# Interface mutations in a minibinder against a DUF2190 family protein

The target was a DUF2190 family protein from Enterobacterales.

Target sequence: MVTQQVVLTTTVVATDTLTQQRLVSVTGGLCKSGDVPLGVAEVGGKAGDAVPVNVLGIIAVEAGGVIDAGAALAVDDQGRVVAGGGKTRSKRATEDGKPDTPQPEDPKPAEPTGDEPASATTVGIALDAASGEGQFIRVLWRV

Starting binder sequence: GTLYTYPVDYDSLKTNKVIKVPVKDGNLIAKLESIEKLSDTEYLWTVENYYEKDGVETYLYTRLYLPDSKEKAKFYFTYFDQ

Structure prediction before any mutation:
Amino acid sequence: MVTQQVVLTTTVVATDTLTQQRLVSVTGGLCKSGDVPLGVAEVGGKAGDAVPVNVLGIIAVEAGGVIDAGAALAVDDQGRVVAGGGKTRSKRATEDGKPDTPQPEDPKPAEPTGDEPASATTVGIALDAASGEGQFIRVLWRV
Amino acid sequence: GTLYTYPVDYDSLKTNKVIKVPVKDGNLIAKLESIEKLSDTEYLWTVENYYEKDGVETYLYTRLYLPDSKEKAKFYFTYFDQ
Repeated sequence: MVTQQVVLTTTVVATDTLTQQRLVSVTGGLCKSGDVPLGVAEVGGKAGDAVPVNVLGIIAVEAGGVIDAGAALAVDDQGRVVAGGGKTRSKRATEDGKPDTPQPEDPKPAEPTGDEPASATTVGIALDAASGEGQFIRVLWRV
Repeated sequence: GTLYTYPVDYDSLKTNKVIKVPVKDGNLIAKLESIEKLSDTEYLWTVENYYEKDGVETYLYTRLYLPDSKEKAKFYFTYFDQ
């Protein structure tokens, strides 16, 4: 038997319809891409309902598509988790374009501008794989 | 996997400190360890969760709840069977 290992559950008064095991935003509505995630609804609810929301632990969440175990996760527009949350940072640390010796004054913006990130907020790491949308997976919640 | 969600009766947990819920191959047990006052209107409930089979309890995790002060706390067990 496998179960969630939820460390903290808080109560949220829903501001819109919430769906069991889908994400809830800090404003109390279903979390969509671009919103700030709070946690995952333990049961569904309608606007005005007090709904238990899991905000810390290993939480079961509905997948919005194919996900490999270990993937960083983001939220889709239906409050489900999808692969592709957040960017890997170690990769771009280097743009040492100069093979030989960089000079210091380089034209500054070595910085990756914000490739848009809005929807890149990660909510956690997949502990299980999903073969398609609608499956439930364990997520190590790391907002 | 299939999700199973079972409501835990708040008054029973507060009064008896233990709720046992049958599952496919044993029982899930919630034990109220403490209720801590955080403010005049907010309390923190600490609940330990166990799996029990044939009289043997195995600790699973500790769960903290912050009930809505406008309504009685709503507690649930949720597990999924892979």

All structures and mutational effects described here were computed, and none was measured experimentally.

## Binder strands 5 and 6

The first candidate combined Y65S and Y76Q. Binder Y65, on strand 5, had rested against target T9, while Y76, on strand 6, had covered target E42, V43 and P52. With both mutations introduced, the binder was predicted to be neither tighter nor weaker, and the starting sequence remained the working design. S65 only grazed target T9, whereas Q76 still met E42 and V43 and hydrogen-bonded to the E42 backbone. That bond may have offset the lost aromatic packing.

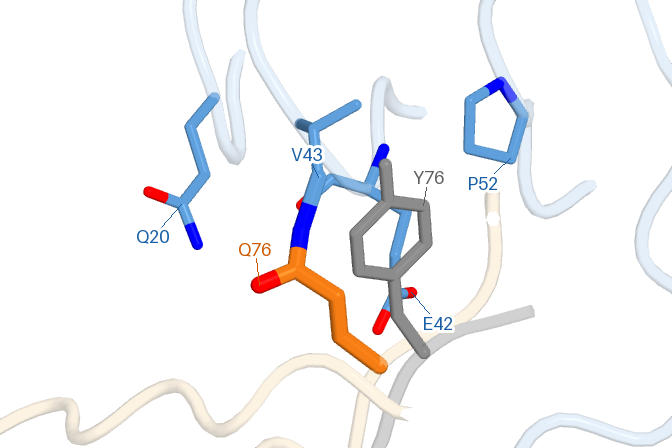
Y76Q near target Q20, E42, V43 and P52, with the old side chain in gray, the new one in orange and target residues in blue. Only one of the repeated predictions is pictured each time, with dashes for its possible hydrogen bonds; the text follows the consensus of the predictions, so the two can differ.

The next candidate carried R63Y and F80Y. Binder R63 had touched target V6, hydrogen-bonded to T9 and N54, and formed a salt bridge with E42. Binder F80 had paired its backbone with target V2 and lain against V2, A60 and R138. In predicted binding, this variant underperformed the working design. It could not be placed reliably on the target, so its contacts were unknown, although tyrosine could not have supplied arginine's positive charge.

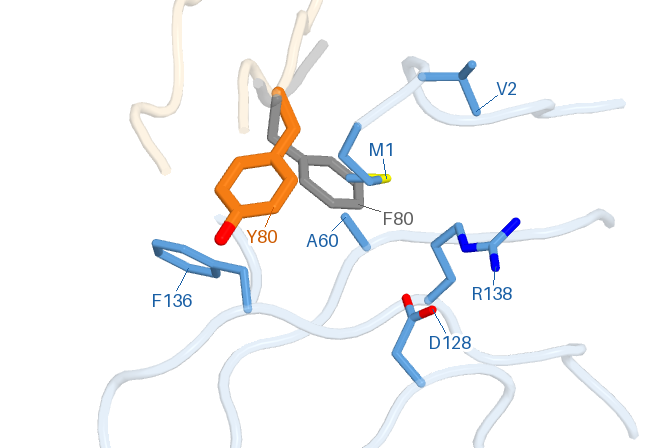
F80Y with target M1, V2, A60, D128, F136 and R138.

L3G and Y76A shortened two side chains: the strand 1 leucine that had contacted target Q20, Q21 and F136, and the tyrosine over target E42, V43 and P52. The pair left predicted affinity about as it was and was not retained. G3 made no stable contact, and A76 only brushed target E42 and V43. Neither large side chain therefore seemed essential in this background.

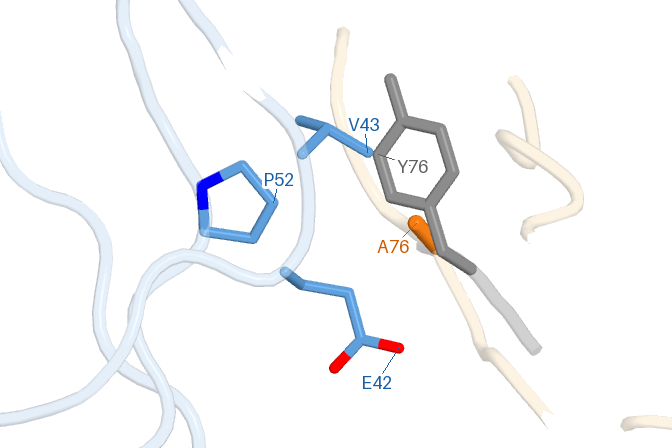
Y76A beside target E42, V43 and P52.

L64K was then paired with Y79F. Binder L64 had formed backbone hydrogen bonds with target V7 and T9 and leaned on L8, while binder Y79 had lain against target M1 and T3. Predicted binding far surpassed that of the working design, which this candidate replaced. K64 kept the backbone bonds without the L8 contact, and F79 kept both its partners. Elsewhere, binder Y4, F80 and Q82 gained contacts with target M1, I137 and D128, respectively. The benefit may have come from a small resettling of the interface, but it could not be assigned to either mutation.

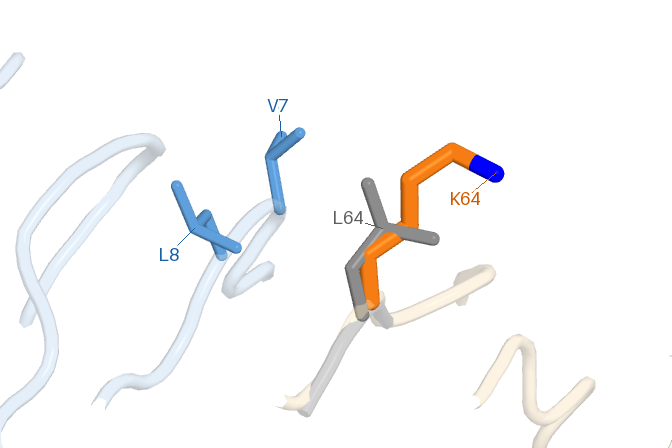
L64K alongside target V7 and L8.

## The target's N-terminal segment and neighbouring surfaces

F80I was tested alone. In the working design, the phenylalanine had contacted target V2, T3, A60, F136, I137 and R138. Once isoleucine was introduced, the design became a weaker binder in the prediction. I80 preserved the backbone pairing with target V2 but no longer packed against V2, T3 or R138, and binder Q82 lost its bond to target D128. The smaller, branched side chain apparently could not span this site as the ring had.

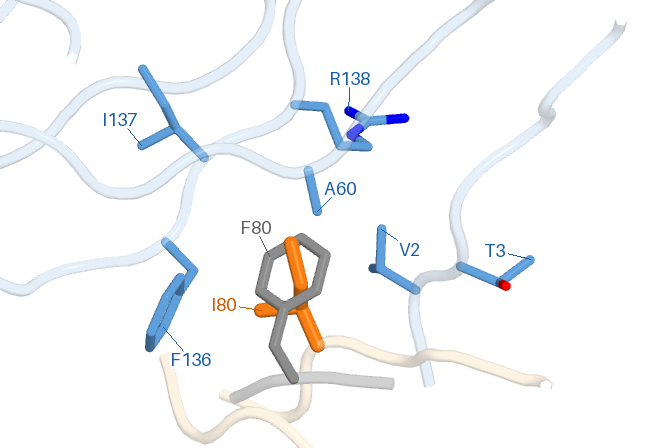
F80I among target V2, T3, A60, F136, I137 and R138.

Y61Q and Y76F replaced two tyrosines, one against target Q5 and the other over target E42, V43 and P52. The variant's modelled binding fell far below that of the working design. Q61 still touched target Q5 and added a hydrogen bond to the V6 backbone, and F76 retained all the tyrosine's partners. Some packing shifted elsewhere, including the loss of binder Y4 from target M1, but the local contacts did not explain so large a decline.

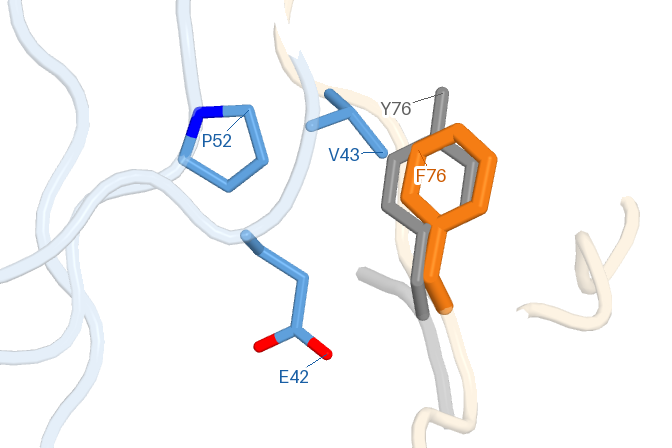
Y76F beside target E42, V43 and P52.

Another candidate combined Y65F, K74Q and the reversion F79Y. Binder Y65 had contacted target T9, the loop residue K74 target P52, and F79 target M1 and T3. Together, the mutations weakened predicted affinity. Both aromatic positions kept their partners, but Q74 scarcely reached target P52. The contacts of binder Y4 with target M1 and binder F80 with target I137 also disappeared. Either the shorter loop side chain or the restored hydroxyl at position 79 might have contributed, though no mutation was isolated.

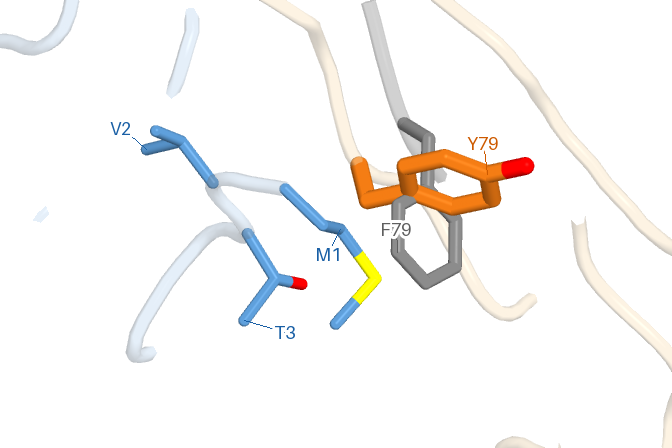
F79Y with target M1, V2 and T3.

T62S and D81V altered residues with only glancing contacts, T62 with target V6 and V7, and D81 with target M1 and F136. Computed binding trailed that of the working design. Both replacements remained marginal to the interface, while binder T78 exchanged its backbone hydrogen bond to target T3 for others to Q4 and E42. Serine favors strands less than threonine does, which offered one possible reason, but the mutated residues' own contacts gave little explanation.

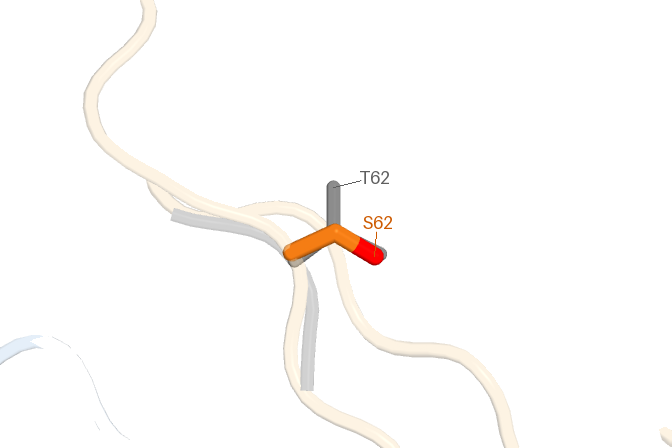
T62S, with no target residue close enough to be drawn.

## The pairing strand and its adjoining loop

E71N removed a negative charge from a binder loop position that had no stable target contact. With this mutation, the binder was predicted to become tighter, and it was adopted as the working design. N71 likewise made no lasting contact, although binder L66 regained its packing against target L8. The effect was presumably indirect, arising through loop conformation or overall charge.

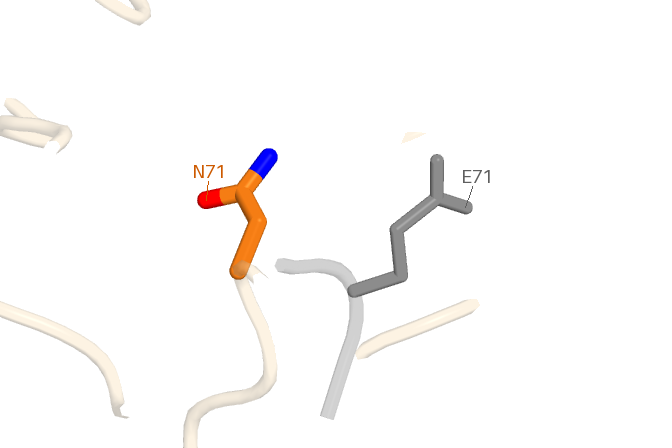
E71N, with the old binder laid onto the new pose and no target residue near enough to be drawn.

L66D was next combined with F80Y. Binder L66 had packed against target L8 and T10 and formed backbone bonds with T9 and T11, while F80 had occupied the site around target V2, A60 and F136. This variant was predicted to underperform the working design by a wide margin. D66 retained only the backbone bond to target T9. Y80 hydrogen-bonded to the backbone of target F136 but lost the pairing with V2. A carboxylate probably suited the surface at target L8 poorly, and the added hydroxyl may have displaced the ring.

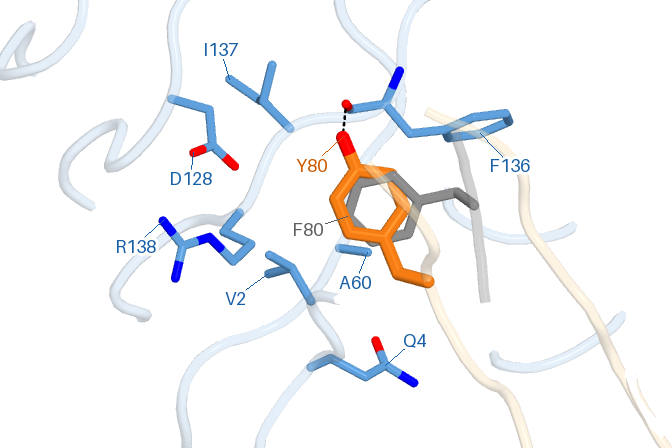
F80Y among target V2, Q4, A60, D128, F136, I137 and R138.

R63K and L66Y changed the arginine that had engaged target V6, T9 and E42, and the leucine against target L8 and T10. Predicted binding lagged far behind that of the working design. K63 preserved both the hydrogen bond to target T9 and the salt bridge with E42, whereas Y66 kept only its backbone bond to T9. This pattern suggested that the bulky ring fitted poorly at position 66, although a cost from lysine could not be excluded.

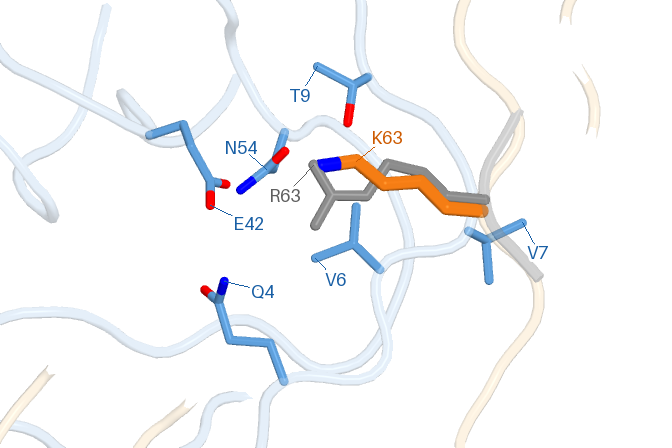
R63K with target Q4, V6, V7, T9, E42 and N54.

Y61Q was then revisited alongside L28I. Binder Y61 had rested on target Q5, and L28, on strand 3, had no persistent target contact. Binding was predicted to surpass that of the working design, and both mutations were carried forward. I28 made no stable contact either, but Q61 hydrogen-bonded to the backbone of target Q4. Binder L60 gained a backbone bond to target Q5, and binder R63 recovered its bond to target N54. This extended polar network may have helped. The earlier decline with Y61Q thus seemed to reflect its partner mutation or its background.

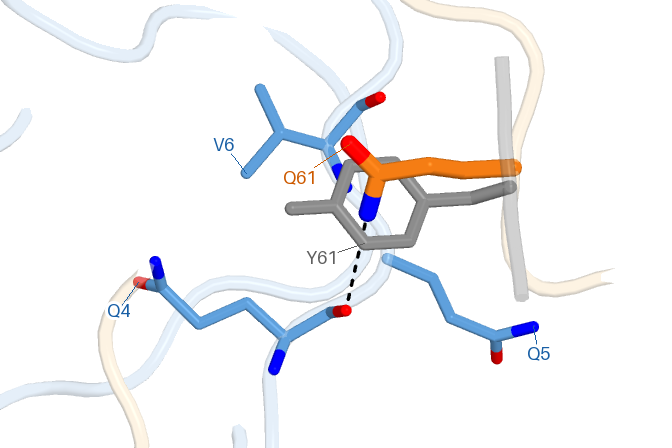
Y61Q beside target Q4, Q5 and V6.

L60N, Q61M and L66P all lay on strand 5. L60 had contacted target T3 and Q5, Q61 the backbone of target Q4, and L66 the target stretch from L8 to T11. Once these were introduced, the modelled binder became far weaker. N60 merely skimmed target Q5, M61 lay against Q4 and Q5, and P66 against T9, T10 and T11, but none retained a hydrogen bond to the target. Proline lacks an amide hydrogen and probably disrupted strand pairing, with the other mutations perhaps adding to the loss.

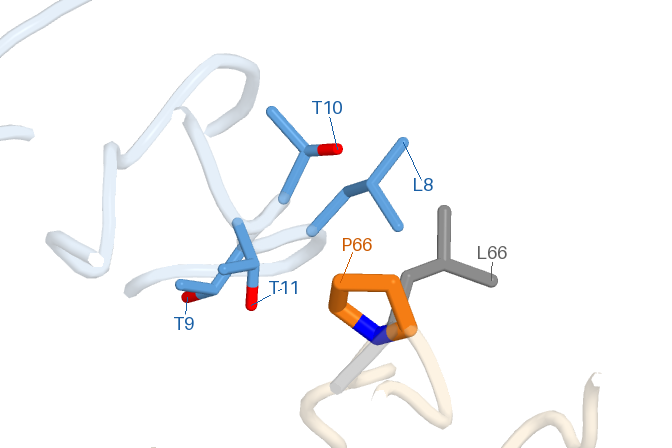
L66P along target L8, T9, T10 and T11.

## Central side chains and the binder's periphery

R63T and F80M replaced the arginine bonded to target T9, E42 and N54 and the ring among target V2, T3, A60, F136 and R138. The candidate greatly underperformed the working design in predicted binding. T63 reached only target V6, touching it and bonding to its backbone. M80 kept the pairing with target V2 but lost T3 and R138. Threonine, short and neutral, could not reproduce the salt bridge, and methionine probably covered its site less fully than phenylalanine.

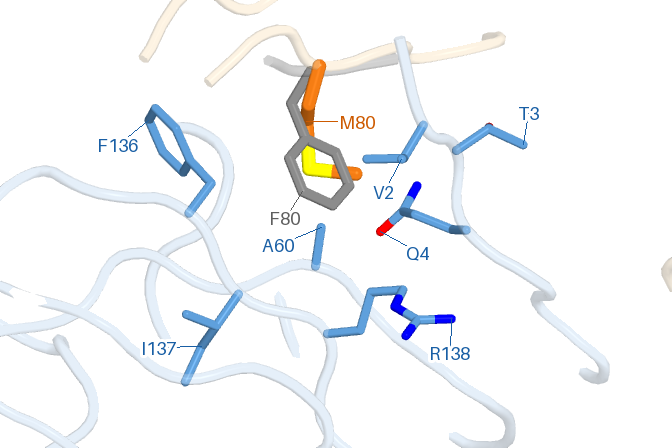
F80M among target V2, T3, Q4, A60, F136, I137 and R138.

E33I, T41N and P67I were introduced together. Binder E33, on strand 3, and T41, in a loop, had no stable target contacts, and P67, on strand 5, had only grazed target T11. The combination improved predicted affinity and became the working design. The mutated residues gained no contacts themselves, but binder N71 now met target V13, and binder A73 met target V51 and P52. Removing the proline may have let the following loop settle against the target, although the three effects were not separated.

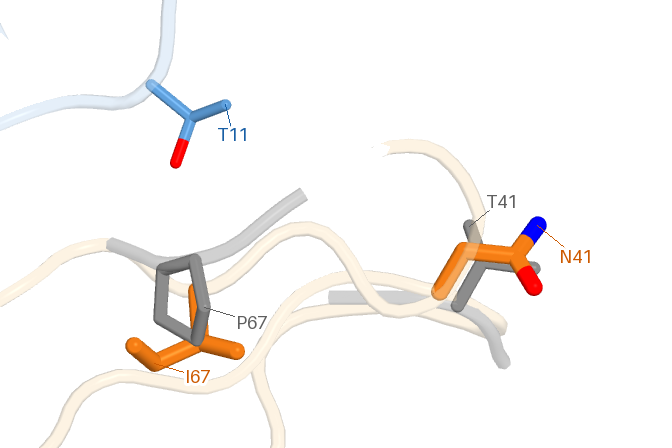
P67I and T41N, with target T11.

A further candidate carried R63N, Y76K and Q82K. R63 had engaged target V6, T9, E42 and N54, and Y76 had covered target E42, V43 and P52. The binder's terminal Q82 had touched target V2 and hydrogen-bonded to D128. Computed binding fell far short of the working design's, and no dependable arrangement of the complex emerged. Loss of the arginine's network was a plausible cause, consistent with the other candidates mutated there.

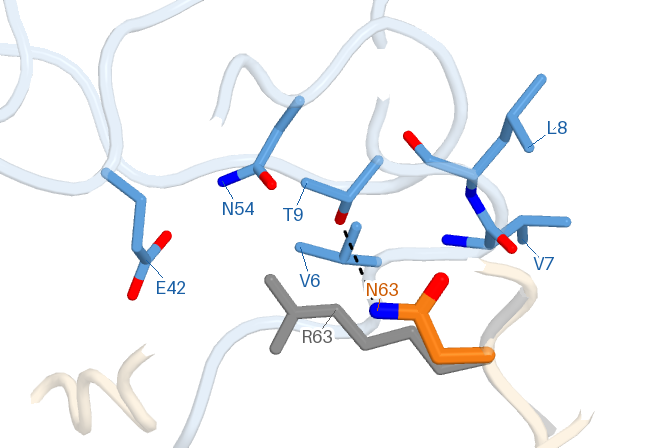
R63N with target V6, V7, L8, T9, E42 and N54.

Y10I and K72N were combined with the reversion I33E. Binder Y10, in helix 1, and I33 had made no lasting target contact, while the loop residue K72 had only brushed target A50. With these mutations, the binder was predicted to become far weaker, and its position on the target was uncertain. The earlier contacts did not explain this result, which might have reflected a disturbance of the binder's own fold.

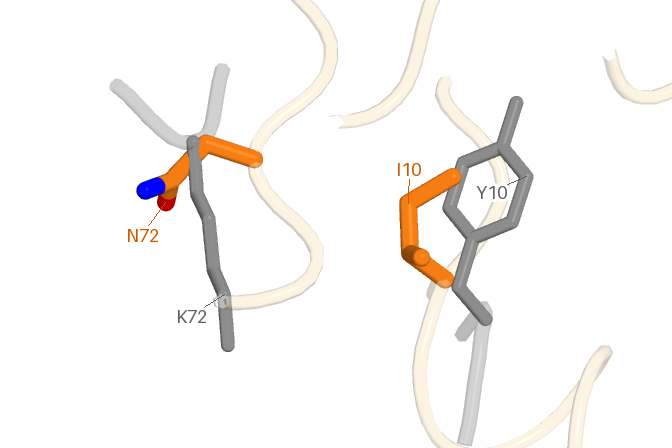
K72N and Y10I, with the variant laid onto the earlier design's pose and no target residue near enough to be drawn.

## The interface as a whole

The best design carried L28I, E33I, T41N, Y61Q, L64K, P67I, E71N and Y79F. It was predicted to bind far better than the starting design, and its interface was modelled with confidence.

Final binder sequence: GTLYTYPVDYDSLKTNKVIKVPVKDGNIIAKLISIEKLSDNEYLWTVENYYEKDGVETYLQTRKYLIDSKNKAKFYFTFFDQ

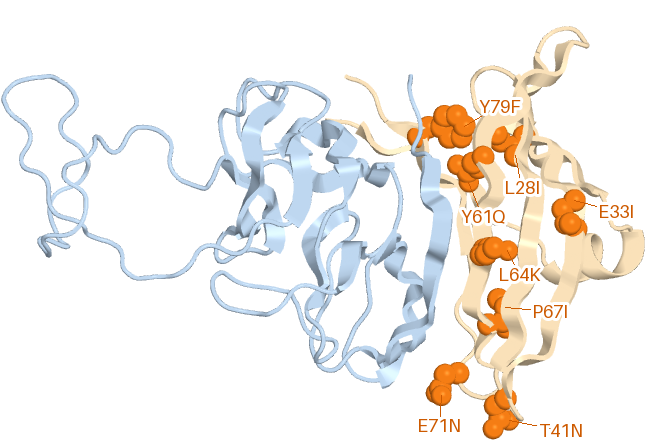
The final complex, with the target in pale blue, the binder in pale orange and side chains that differ from the start as orange spheres.

The predictions favored a binder that paired its backbone with the target's N-terminal segment, through binder positions 64 and 66 along target V7 to T11 and position 80 at target V2. The clearest side-chain preference was for phenylalanine at 80, spanning target V2, A60, F136 and R138. Leucine at 66 appeared suited to target L8 and T10, and arginine at 63 to target T9, E42 and N54. Every candidate that replaced either fared worse, though always with other mutations present.

Lysine at 64, phenylalanine at 79 against target M1, a hydrogen-bonding glutamine at 61 and isoleucine at 67 were each favored within a combination, and asparagine at 71 was favored alone. Binder positions 3, 65 and 76 tolerated smaller residues in the starting background. The predictions argued against aspartate, tyrosine or proline at 66, against replacing R63 or F80, and against assuming that residues with little target contact could be changed freely.